User: The target is a DUF2190 domain-containing protein.

Target sequence: MFRNIVGVENGRQIVVMDSMSQIERSDRDRIVVAASNGGQESGRMAIGTGCALAVLNDAGIGKDNAGIIGIVRMGDAGLAGVAVSHDSAEISNGMDMWHNGTVSYVNEPAASAGIRVGDNVRTCVSAFAVCFPVGPMSASESSS

Starting minibinder: GMTNEELLEDFEEAFESLVRAYRQGQIDEEAYIDIFEETVRQFKKMLDPEVAREMAEKYTERAKEVLA

Predicted structure:
């Protein structure tokens, strides 16, 4: 499965992955582009990791907003999240999302960064990185 | 799937983004080297072995020139 850093914008690393299940502790404070639906499990993983932004797939939204409900929960926790339209990018193909994804849903923290429905993923990521550049060094559990 | 050429184009873009971040002072030398090495390692997994070796050789030389 694909997982790779695809760029650095304003000091913030961007990682693309085929599945949100590939998220790692090292993705804290990174922009994560993951070709999974934006459901409850993806939202939980983003919150638990503490990534700066998660870009996910709306999976056609579905019953009870199932394809975006995790992104809504991210927003309740203050974490920026967006979904791309399922028509614009395939599930399980992170690089397709990176190249071709078009934003279909934006939570409140992501909207505060100037991200809008209709943005391509590159524009979305760039807007976020400009609005929220790399901040002070994160708190550490141990000294180094 | 992605061809070697498509992967190399994506790698070039990632490398240029990394170099720009370093030259603009957004990341320090240690971060630049660490991110470069991680990025090379990950792209090599997707490339044919001979293409991966040539990519690693070419870009390691370019990455060193940026630091010179």
């Amino acid at each position: 499965m694909f997982r790779n850093i695809v760029g650095v914008e304003n000091g913030r690393q961007i990682v693309v992955m085929d599945s949100m299940s590939q998220i790692e502790r090292s993705d804290r404070d990174r922009i994560v582009v993951a070709a999974s639906n934006g459901g409850q499990e993806s939202g939980r993983m983003a919150i638990g990791t503490g990534c700066a932004l998660a870009v996910l797939n709306d999976a056609g939204i579905g019953k009870d907003n199932a394809g975006i409900i995790g992104i809504v929960r991210m927003g309740d926790a203050g974490l920026a999240g967006v979904a791309v339209s399922h028509d614009s990018a395939e599930i399980s193909n992170g690089m397709d999302m990176w190249h071709n994804g078009t934003v279909s849903y934006v939570n409140e923290p992501a909207a505060s960064a100037g991200i809008r429905v209709g943005d391509n993923v590159r524009t979305c990521v760039s807007a976020f990185a400009v609005c929220f550049p790399v901040g002070p060094m994160s708190a550490s559990e141990s000294s180094s | 799937g992605m061809t070697n050429e498509e992967l190399l184009e994506d790698f070039e873009e990632a490398f240029e983004s990394l170099v720009r971040a370093y030259r603009q002072g957004q990341i320090d030398e240690e971060a630049y080297i660490d991110i470069f090495e991680e990025t090379v390692r990950q792209f090599k997994k997707m490339l044919d072995p001979e293409v991966a070796r040539e990519m690693a050789e070419k870009y390691t030389e370019r990455a060193k020139e940026v630091l010179a």

Every structure and effect on binding described here is predicted by computation, not measured.

The first candidate is Gln26Lys, in a loop of the binder. What does it do?

Advisor: Gln26 rests against the target's Asn10 and hydrogen-bonds to the backbone of Asn10 and Gly11. With lysine, the binder is predicted to bind worse, and it can no longer be placed reliably on the target. Glutamine's amide can both donate and accept hydrogen bonds, whereas lysine only donates, which probably suits this target loop less well.

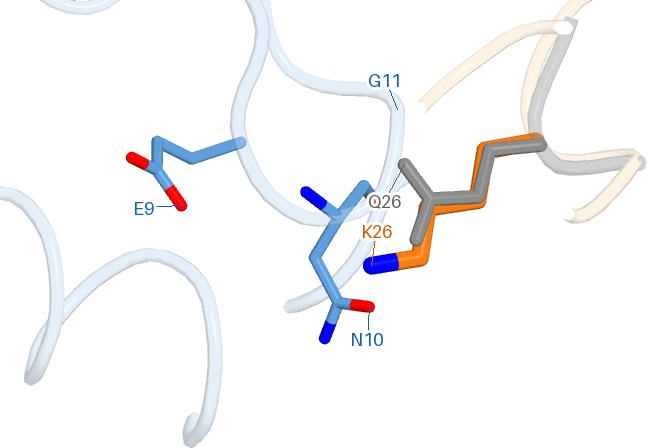
Gln26Lys laid onto the earlier design's pose, with the old side chain gray, the new one orange, and target Glu9, Asn10 and Gly11 blue. Here and below, any dashes link polar atoms that lie close in one sampled model; the text follows the consensus of the predictions, so the two can differ.

User: What about Ile35Asn, in the binder's second helix?

Advisor: Ile35 lies against the target's strand residues Ile5, Val8 and Gln13. Predicted affinity decreases sharply, and no trustworthy binding arrangement emerges. The likely cause is a polar amide on a largely hydrophobic patch, where it would give up water for little in return.

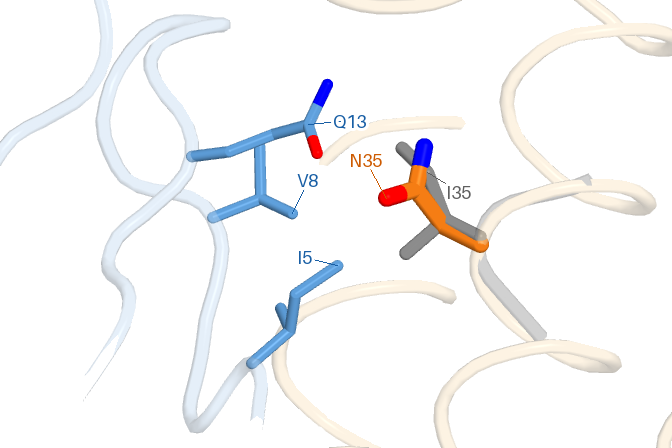
Ile35Asn laid onto the earlier design's pose, beside target Ile5, Val8 and Gln13.

User: How does Gln26Asn fare?

Advisor: This replaces the glutamine that bonds to the backbone of target Asn10 and Gly11. It is predicted to destabilize the complex, and the binder's placement becomes uncertain. Asparagine keeps the amide but is one carbon shorter, so reach may matter here as well as chemistry.

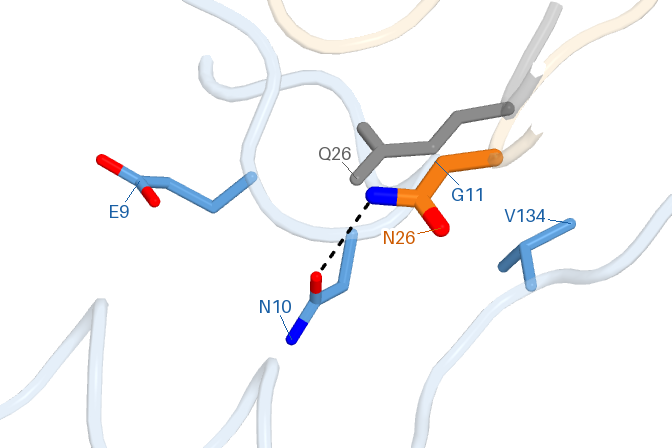
Gln26Asn with target Glu9, Asn10, Gly11 and Val134.

User: And Ser17Phe, in the first helix?

Advisor: Ser17 sits against target Gly7 and hydrogen-bonds to the backbone of Val8. This candidate is predicted to bind far worse, with no dependable model of how it docks. Phenylalanine lacks the hydroxyl, and its ring is probably too large for a spot so close to the target's main chain.

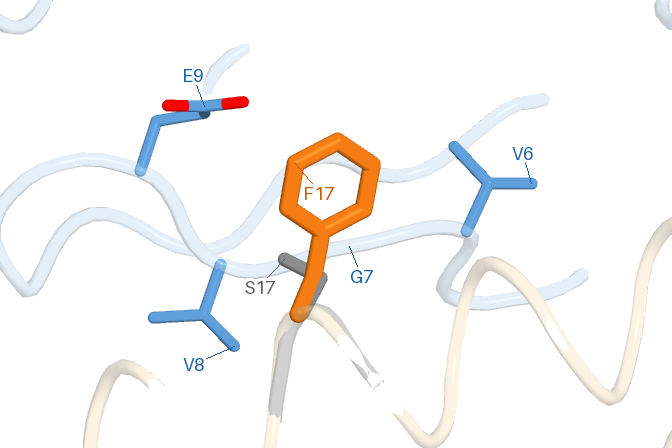
Ser17Phe laid onto the earlier design's pose, beside target Val6, Gly7, Val8 and Glu9.

User: What happens with Ile35Leu?

Advisor: Isoleucine here contacts target Ile5, Val8 and Gln13. Leucine leaves predicted affinity about the same, so the starting sequence remains the best design so far. Leu35 keeps only the Gln13 contact, while binder Glu38 and Gln42 lose their links to target Ile5. Set beside the asparagine result, this suggests that hydrophobic character matters more than exact shape.

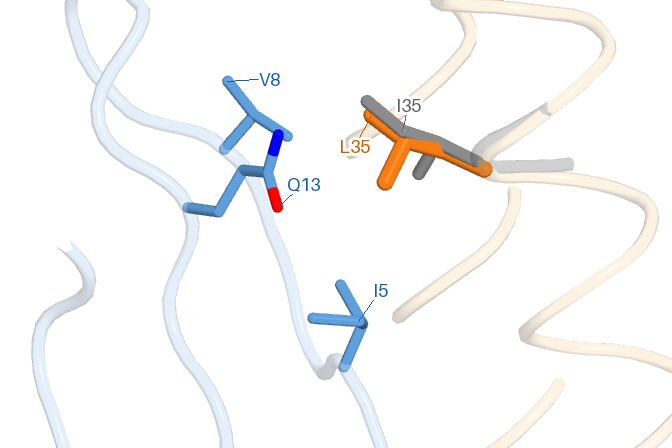
Ile35Leu with target Ile5, Val8 and Gln13.

User: What does Gln42Ser do, further along the second helix?

Advisor: Gln42 leans on target Asn4 and hydrogen-bonds to the backbone of Ile5. Predicted affinity increases greatly, and this becomes the best design so far. Ser42 trades those contacts for a hydrogen bond to Asn4. A short polar side chain may let the helix settle more comfortably against the target strand.

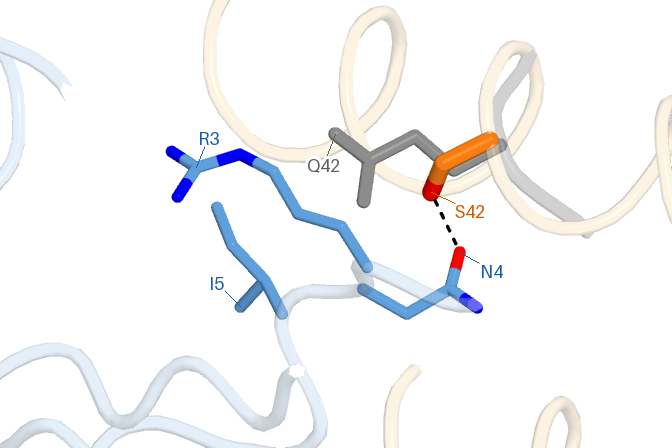
Gln42Ser with target Arg3, Asn4 and Ile5.

User: With Ser42 carried forward, what about Asp10Asn in the first helix?

Advisor: The binder's Asp10 touches target Met95 and hydrogen-bonds to His99. The change is predicted to destabilize the complex severely. Asparagine keeps both contacts, so they do not explain the drop, though the negative charge may matter beside histidine. Elsewhere, binder Ser17 loses target Gly7 and binder Phe43 loses its backbone hydrogen bond to target Asn4. New contacts from binder Thr39 to Asn4 and from Ser42 to the target's Arg3 backbone apparently do not compensate.

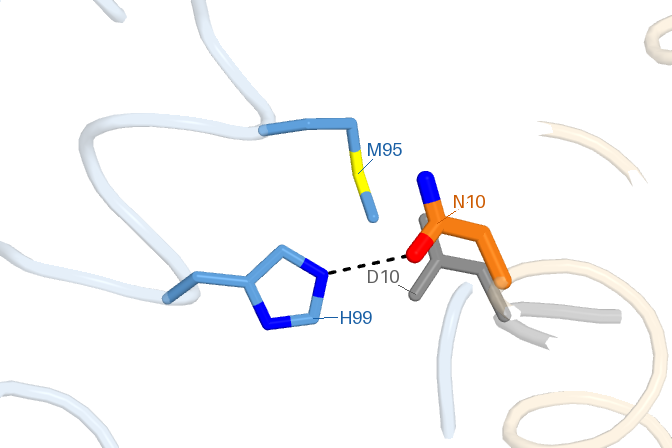
Asp10Asn with target Met95 and His99.

User: How does Gln26Lys behave now that Ser42 is present?

Advisor: Gln26 still meets target Asn10 and bonds to the backbone of Asn10 and Gly11. The candidate is predicted to bind much worse than the best design so far. Lysine touches Asn10 and hydrogen-bonds to it, but the bonds to the backbone are gone, which suggests that they are what makes glutamine valuable.

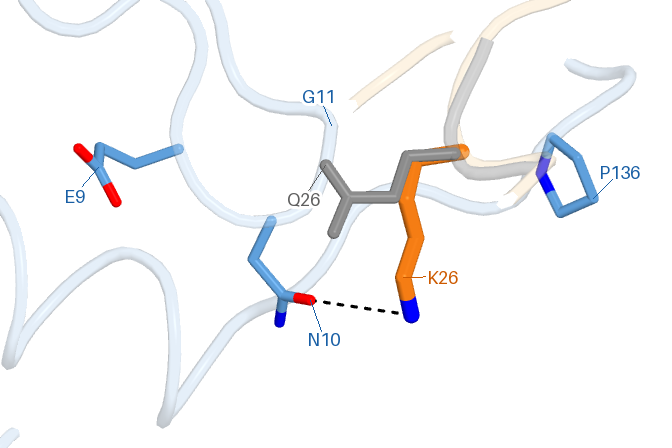
Gln26Lys with target Glu9, Asn10, Gly11 and Pro136.

User: What about Phe43Trp, in the second helix?

Advisor: Phe43 lies against target Asn4 and hydrogen-bonds to it through its own backbone. Tryptophan is predicted to stabilize the complex greatly, making Gln42Ser + Phe43Trp the best design so far. Trp43 keeps those contacts, reaches target Phe2 and adds a hydrogen bond to the backbone of Ile5, although binder Ile35 loses touch with Ile5. The gain plausibly comes from the indole, which offers both a broader aromatic face and an NH donor.

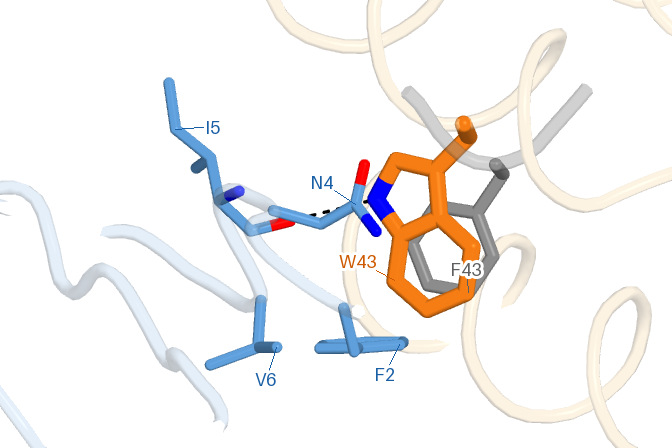
Phe43Trp with target Phe2, Asn4, Ile5 and Val6.

User: Keeping Ser42 and Trp43, what does Glu30Asp do?

Advisor: Glu30, early in the second helix, has no lasting contact with the target. Predicted affinity is essentially unchanged. Aspartate makes none either, and shortening an acid outside the interface presumably alters little.

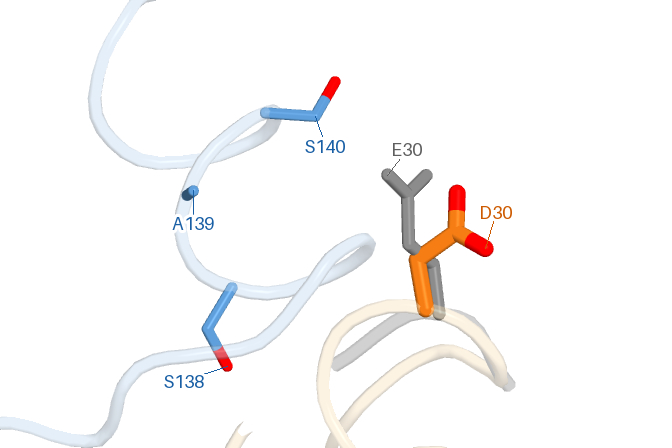
Glu30Asp with target Ser138, Ala139 and Ser140.

User: And Asp28Phe, in the loop between the first two helices?

Advisor: Asp28 only grazes target Pro136. The candidate is predicted to bind about as well as before, and the change is not kept. Phenylalanine does settle against Pro136 and Met137, but this stretch near the target's end may be too mobile to reward the extra contact.

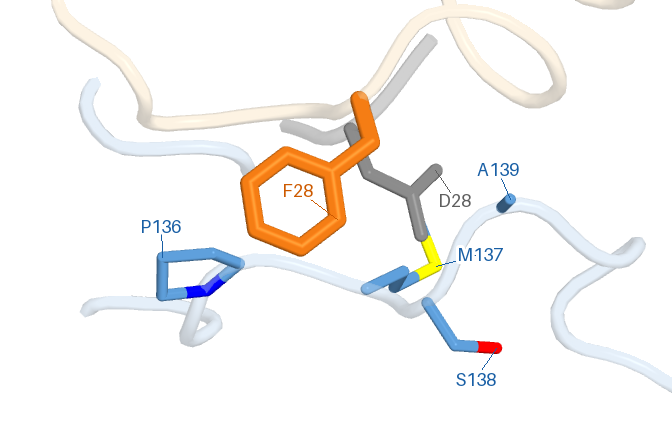
Asp28Phe with target Pro136, Met137, Ser138 and Ala139.

User: What is the effect of Glu13Tyr, in the first helix?

Advisor: Glu13 forms a salt bridge with target Arg122. Predicted affinity holds roughly steady, so glutamate stays. Tyrosine merely brushes target Val6, Glu9, Trp98 and Arg122. Either the salt bridge is worth little, as is common near solvent, or these light contacts offset its loss.

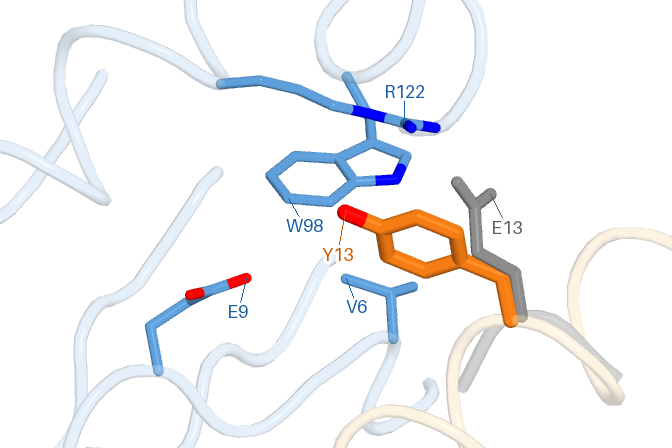
Glu13Tyr with target Val6, Glu9, Trp98 and Arg122.

User: How about Asp10His?

Advisor: The aspartate contacts target Met95 and hydrogen-bonds to His99. With histidine, predicted affinity decreases steeply. The Met95 contact survives and the hydrogen bond does not. Since asparagine keeps that bond and also fares badly, the likelier common cause is loss of the negatively charged carboxylate.

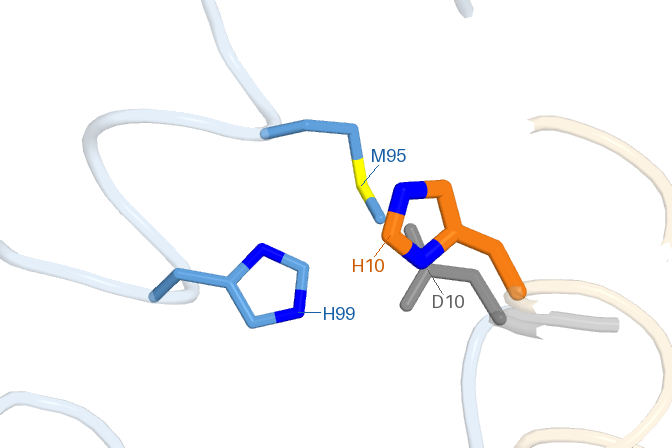
Asp10His with target Met95 and His99.

User: What happens with Trp43Ala?

Advisor: Trp43 covers target Phe2 and Asn4, with hydrogen bonds to Asn4 and the Ile5 backbone. The alanine version is predicted to bind worse. Ala43 has no persistent contact with the target, and binder Ser42 loses its bond to Asn4. Binder Leu7 now meets target Phe2, and binder Phe11 meets Phe2 and Asn4, which may partly cushion the removal of the indole.

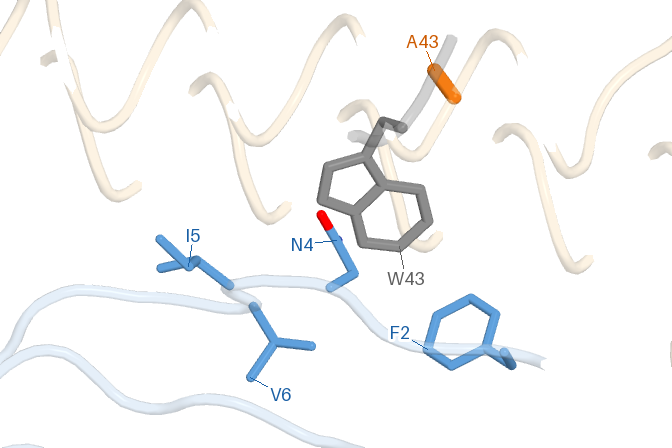
Trp43Ala with target Phe2, Asn4, Ile5 and Val6.

User: What does Glu30Trp do?

Advisor: Glu30 has no steady partner on the target. The predicted stability of the complex hardly moves. Tryptophan skims target Ser138 and Ala139, and binder Ile35 picks up a contact with target Val8, but these seem too slight to matter.

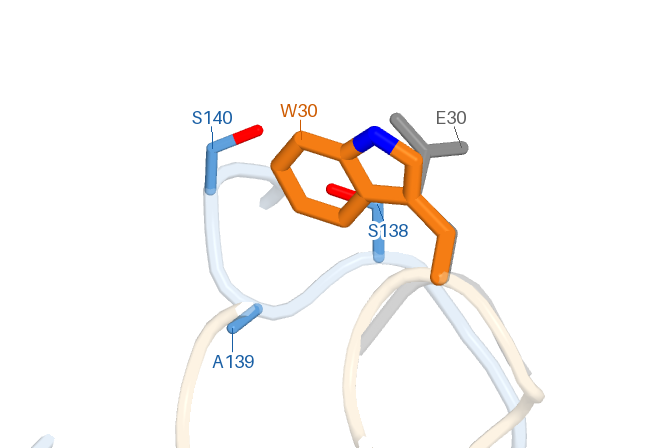
Glu30Trp with target Ser138, Ala139 and Ser140.

User: And Glu30Phe?

Advisor: Replacing the same unengaged glutamate gives a candidate predicted to bind much like the best design so far. Phenylalanine finds no stable contact, probably because it lies outside the interface. Binder Ile35 again gains target Val8, without evident benefit.

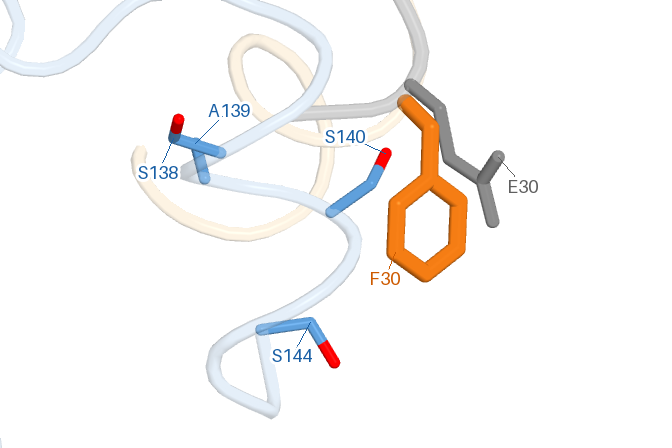
Glu30Phe with target Ser138, Ala139, Ser140 and Ser144.

User: How does Thr39Trp fare, in the second helix?

Advisor: Thr39 makes only glancing contact with target Ile5. The change is predicted to destabilize the complex strongly. Trp39 presses against target Ile5, Gly7 and Val8, and binder Trp43 gains Val6, but binder Ala21, Ile35 and Glu38 lose their contacts with target Val8, Gln13 and Ile5, respectively. The bulky ring probably acts as a wedge, making its own contacts at its neighbors' expense.

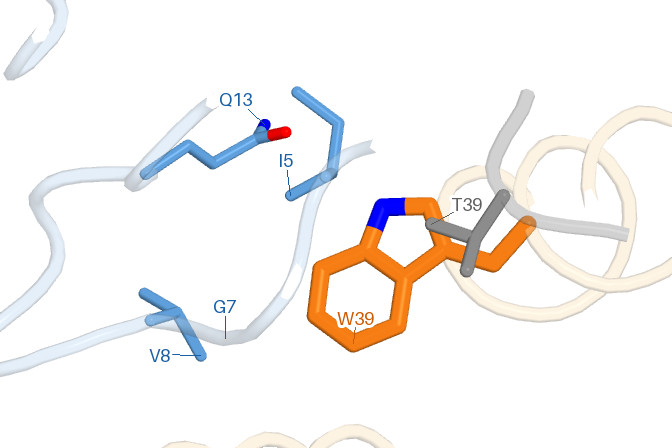
Thr39Trp with target Ile5, Gly7, Val8 and Gln13.

User: What about Ile27Val, in the loop?

Advisor: Ile27 lightly touches target Gly11 and Pro136. There is no appreciable shift in predicted affinity, and isoleucine stays. Valine makes faint contact with target Val8, Gly11, Pro136 and Met137, while binder Gln26 loses its bond to the Gly11 backbone. That particular bond may therefore be dispensable while the one to the Asn10 backbone remains.

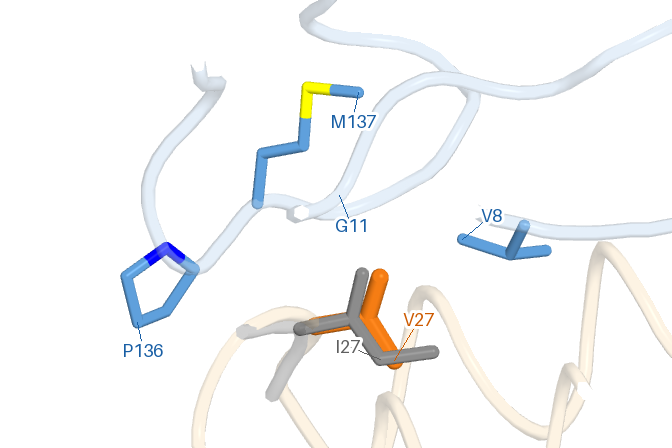
Ile27Val with target Val8, Gly11, Pro136 and Met137.

User: What is the effect of Glu30Tyr?

Advisor: Glu30 does not consistently touch the target, and with tyrosine the predicted affinity stays level. Tyr30 is equally unengaged, though binder Ile35 regains target Ile5. With acidic and aromatic replacements behaving alike, this position seems to contribute little.

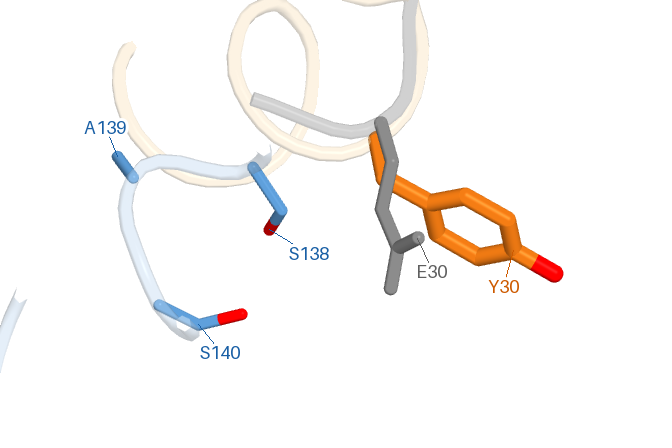
Glu30Tyr with target Ser138, Ala139 and Ser140.

User: Which design is best overall?

Advisor: It is Gln42Ser + Phe43Trp, which is predicted to bind far better than the starting design and has a confidently modelled interface.

Final sequence: GMTNEELLEDFEEAFESLVRAYRQGQIDEEAYIDIFEETVRSWKKMLDPEVAREMAEKYTERAKEVLA

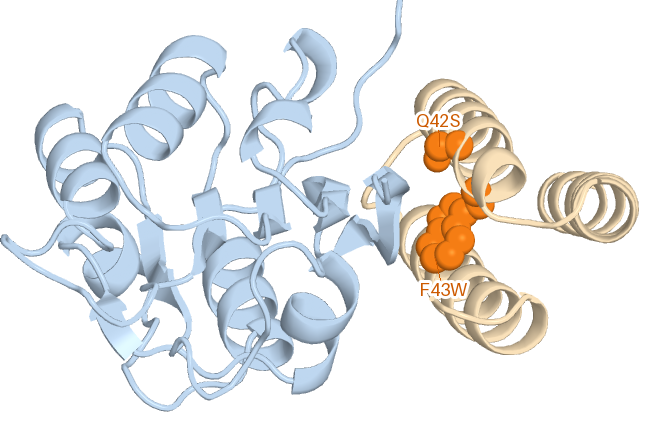
The whole final complex, with the target pale blue, the binder pale orange, and the side chains from Gln42Ser + Phe43Trp as orange spheres.

User: What does this target want from a binder?

Advisor: The predictions favor two helices lying along the target's stretch from Phe2 to Gly11, combining hydrophobic contact with hydrogen bonds to its backbone. At one end, they favor a small polar serine at binder position 42 for target Asn4, and tryptophan at 43 to reach target Phe2 and the Ile5 backbone. In the middle, they favor serine at 17 for the Val8 backbone and a hydrophobic isoleucine or leucine at 35. At the other end, glutamine at 26 appears to have the length and amide suited to the backbone around target Asn10. Away from this stretch, aspartate is preferred at binder position 10, beside target Met95 and His99, probably for its charge.

The predictions disfavor bulky rings at 17 and 39, asparagine at 35, lysine or asparagine at 26, asparagine or histidine at 10, and trimming 43 to alanine. The changes tried at 13, 27, 28 and 30 make little predicted difference. Added contact alone does not ensure higher predicted affinity: it seems to help where a side chain fits the main site and leaves its neighbors largely in place.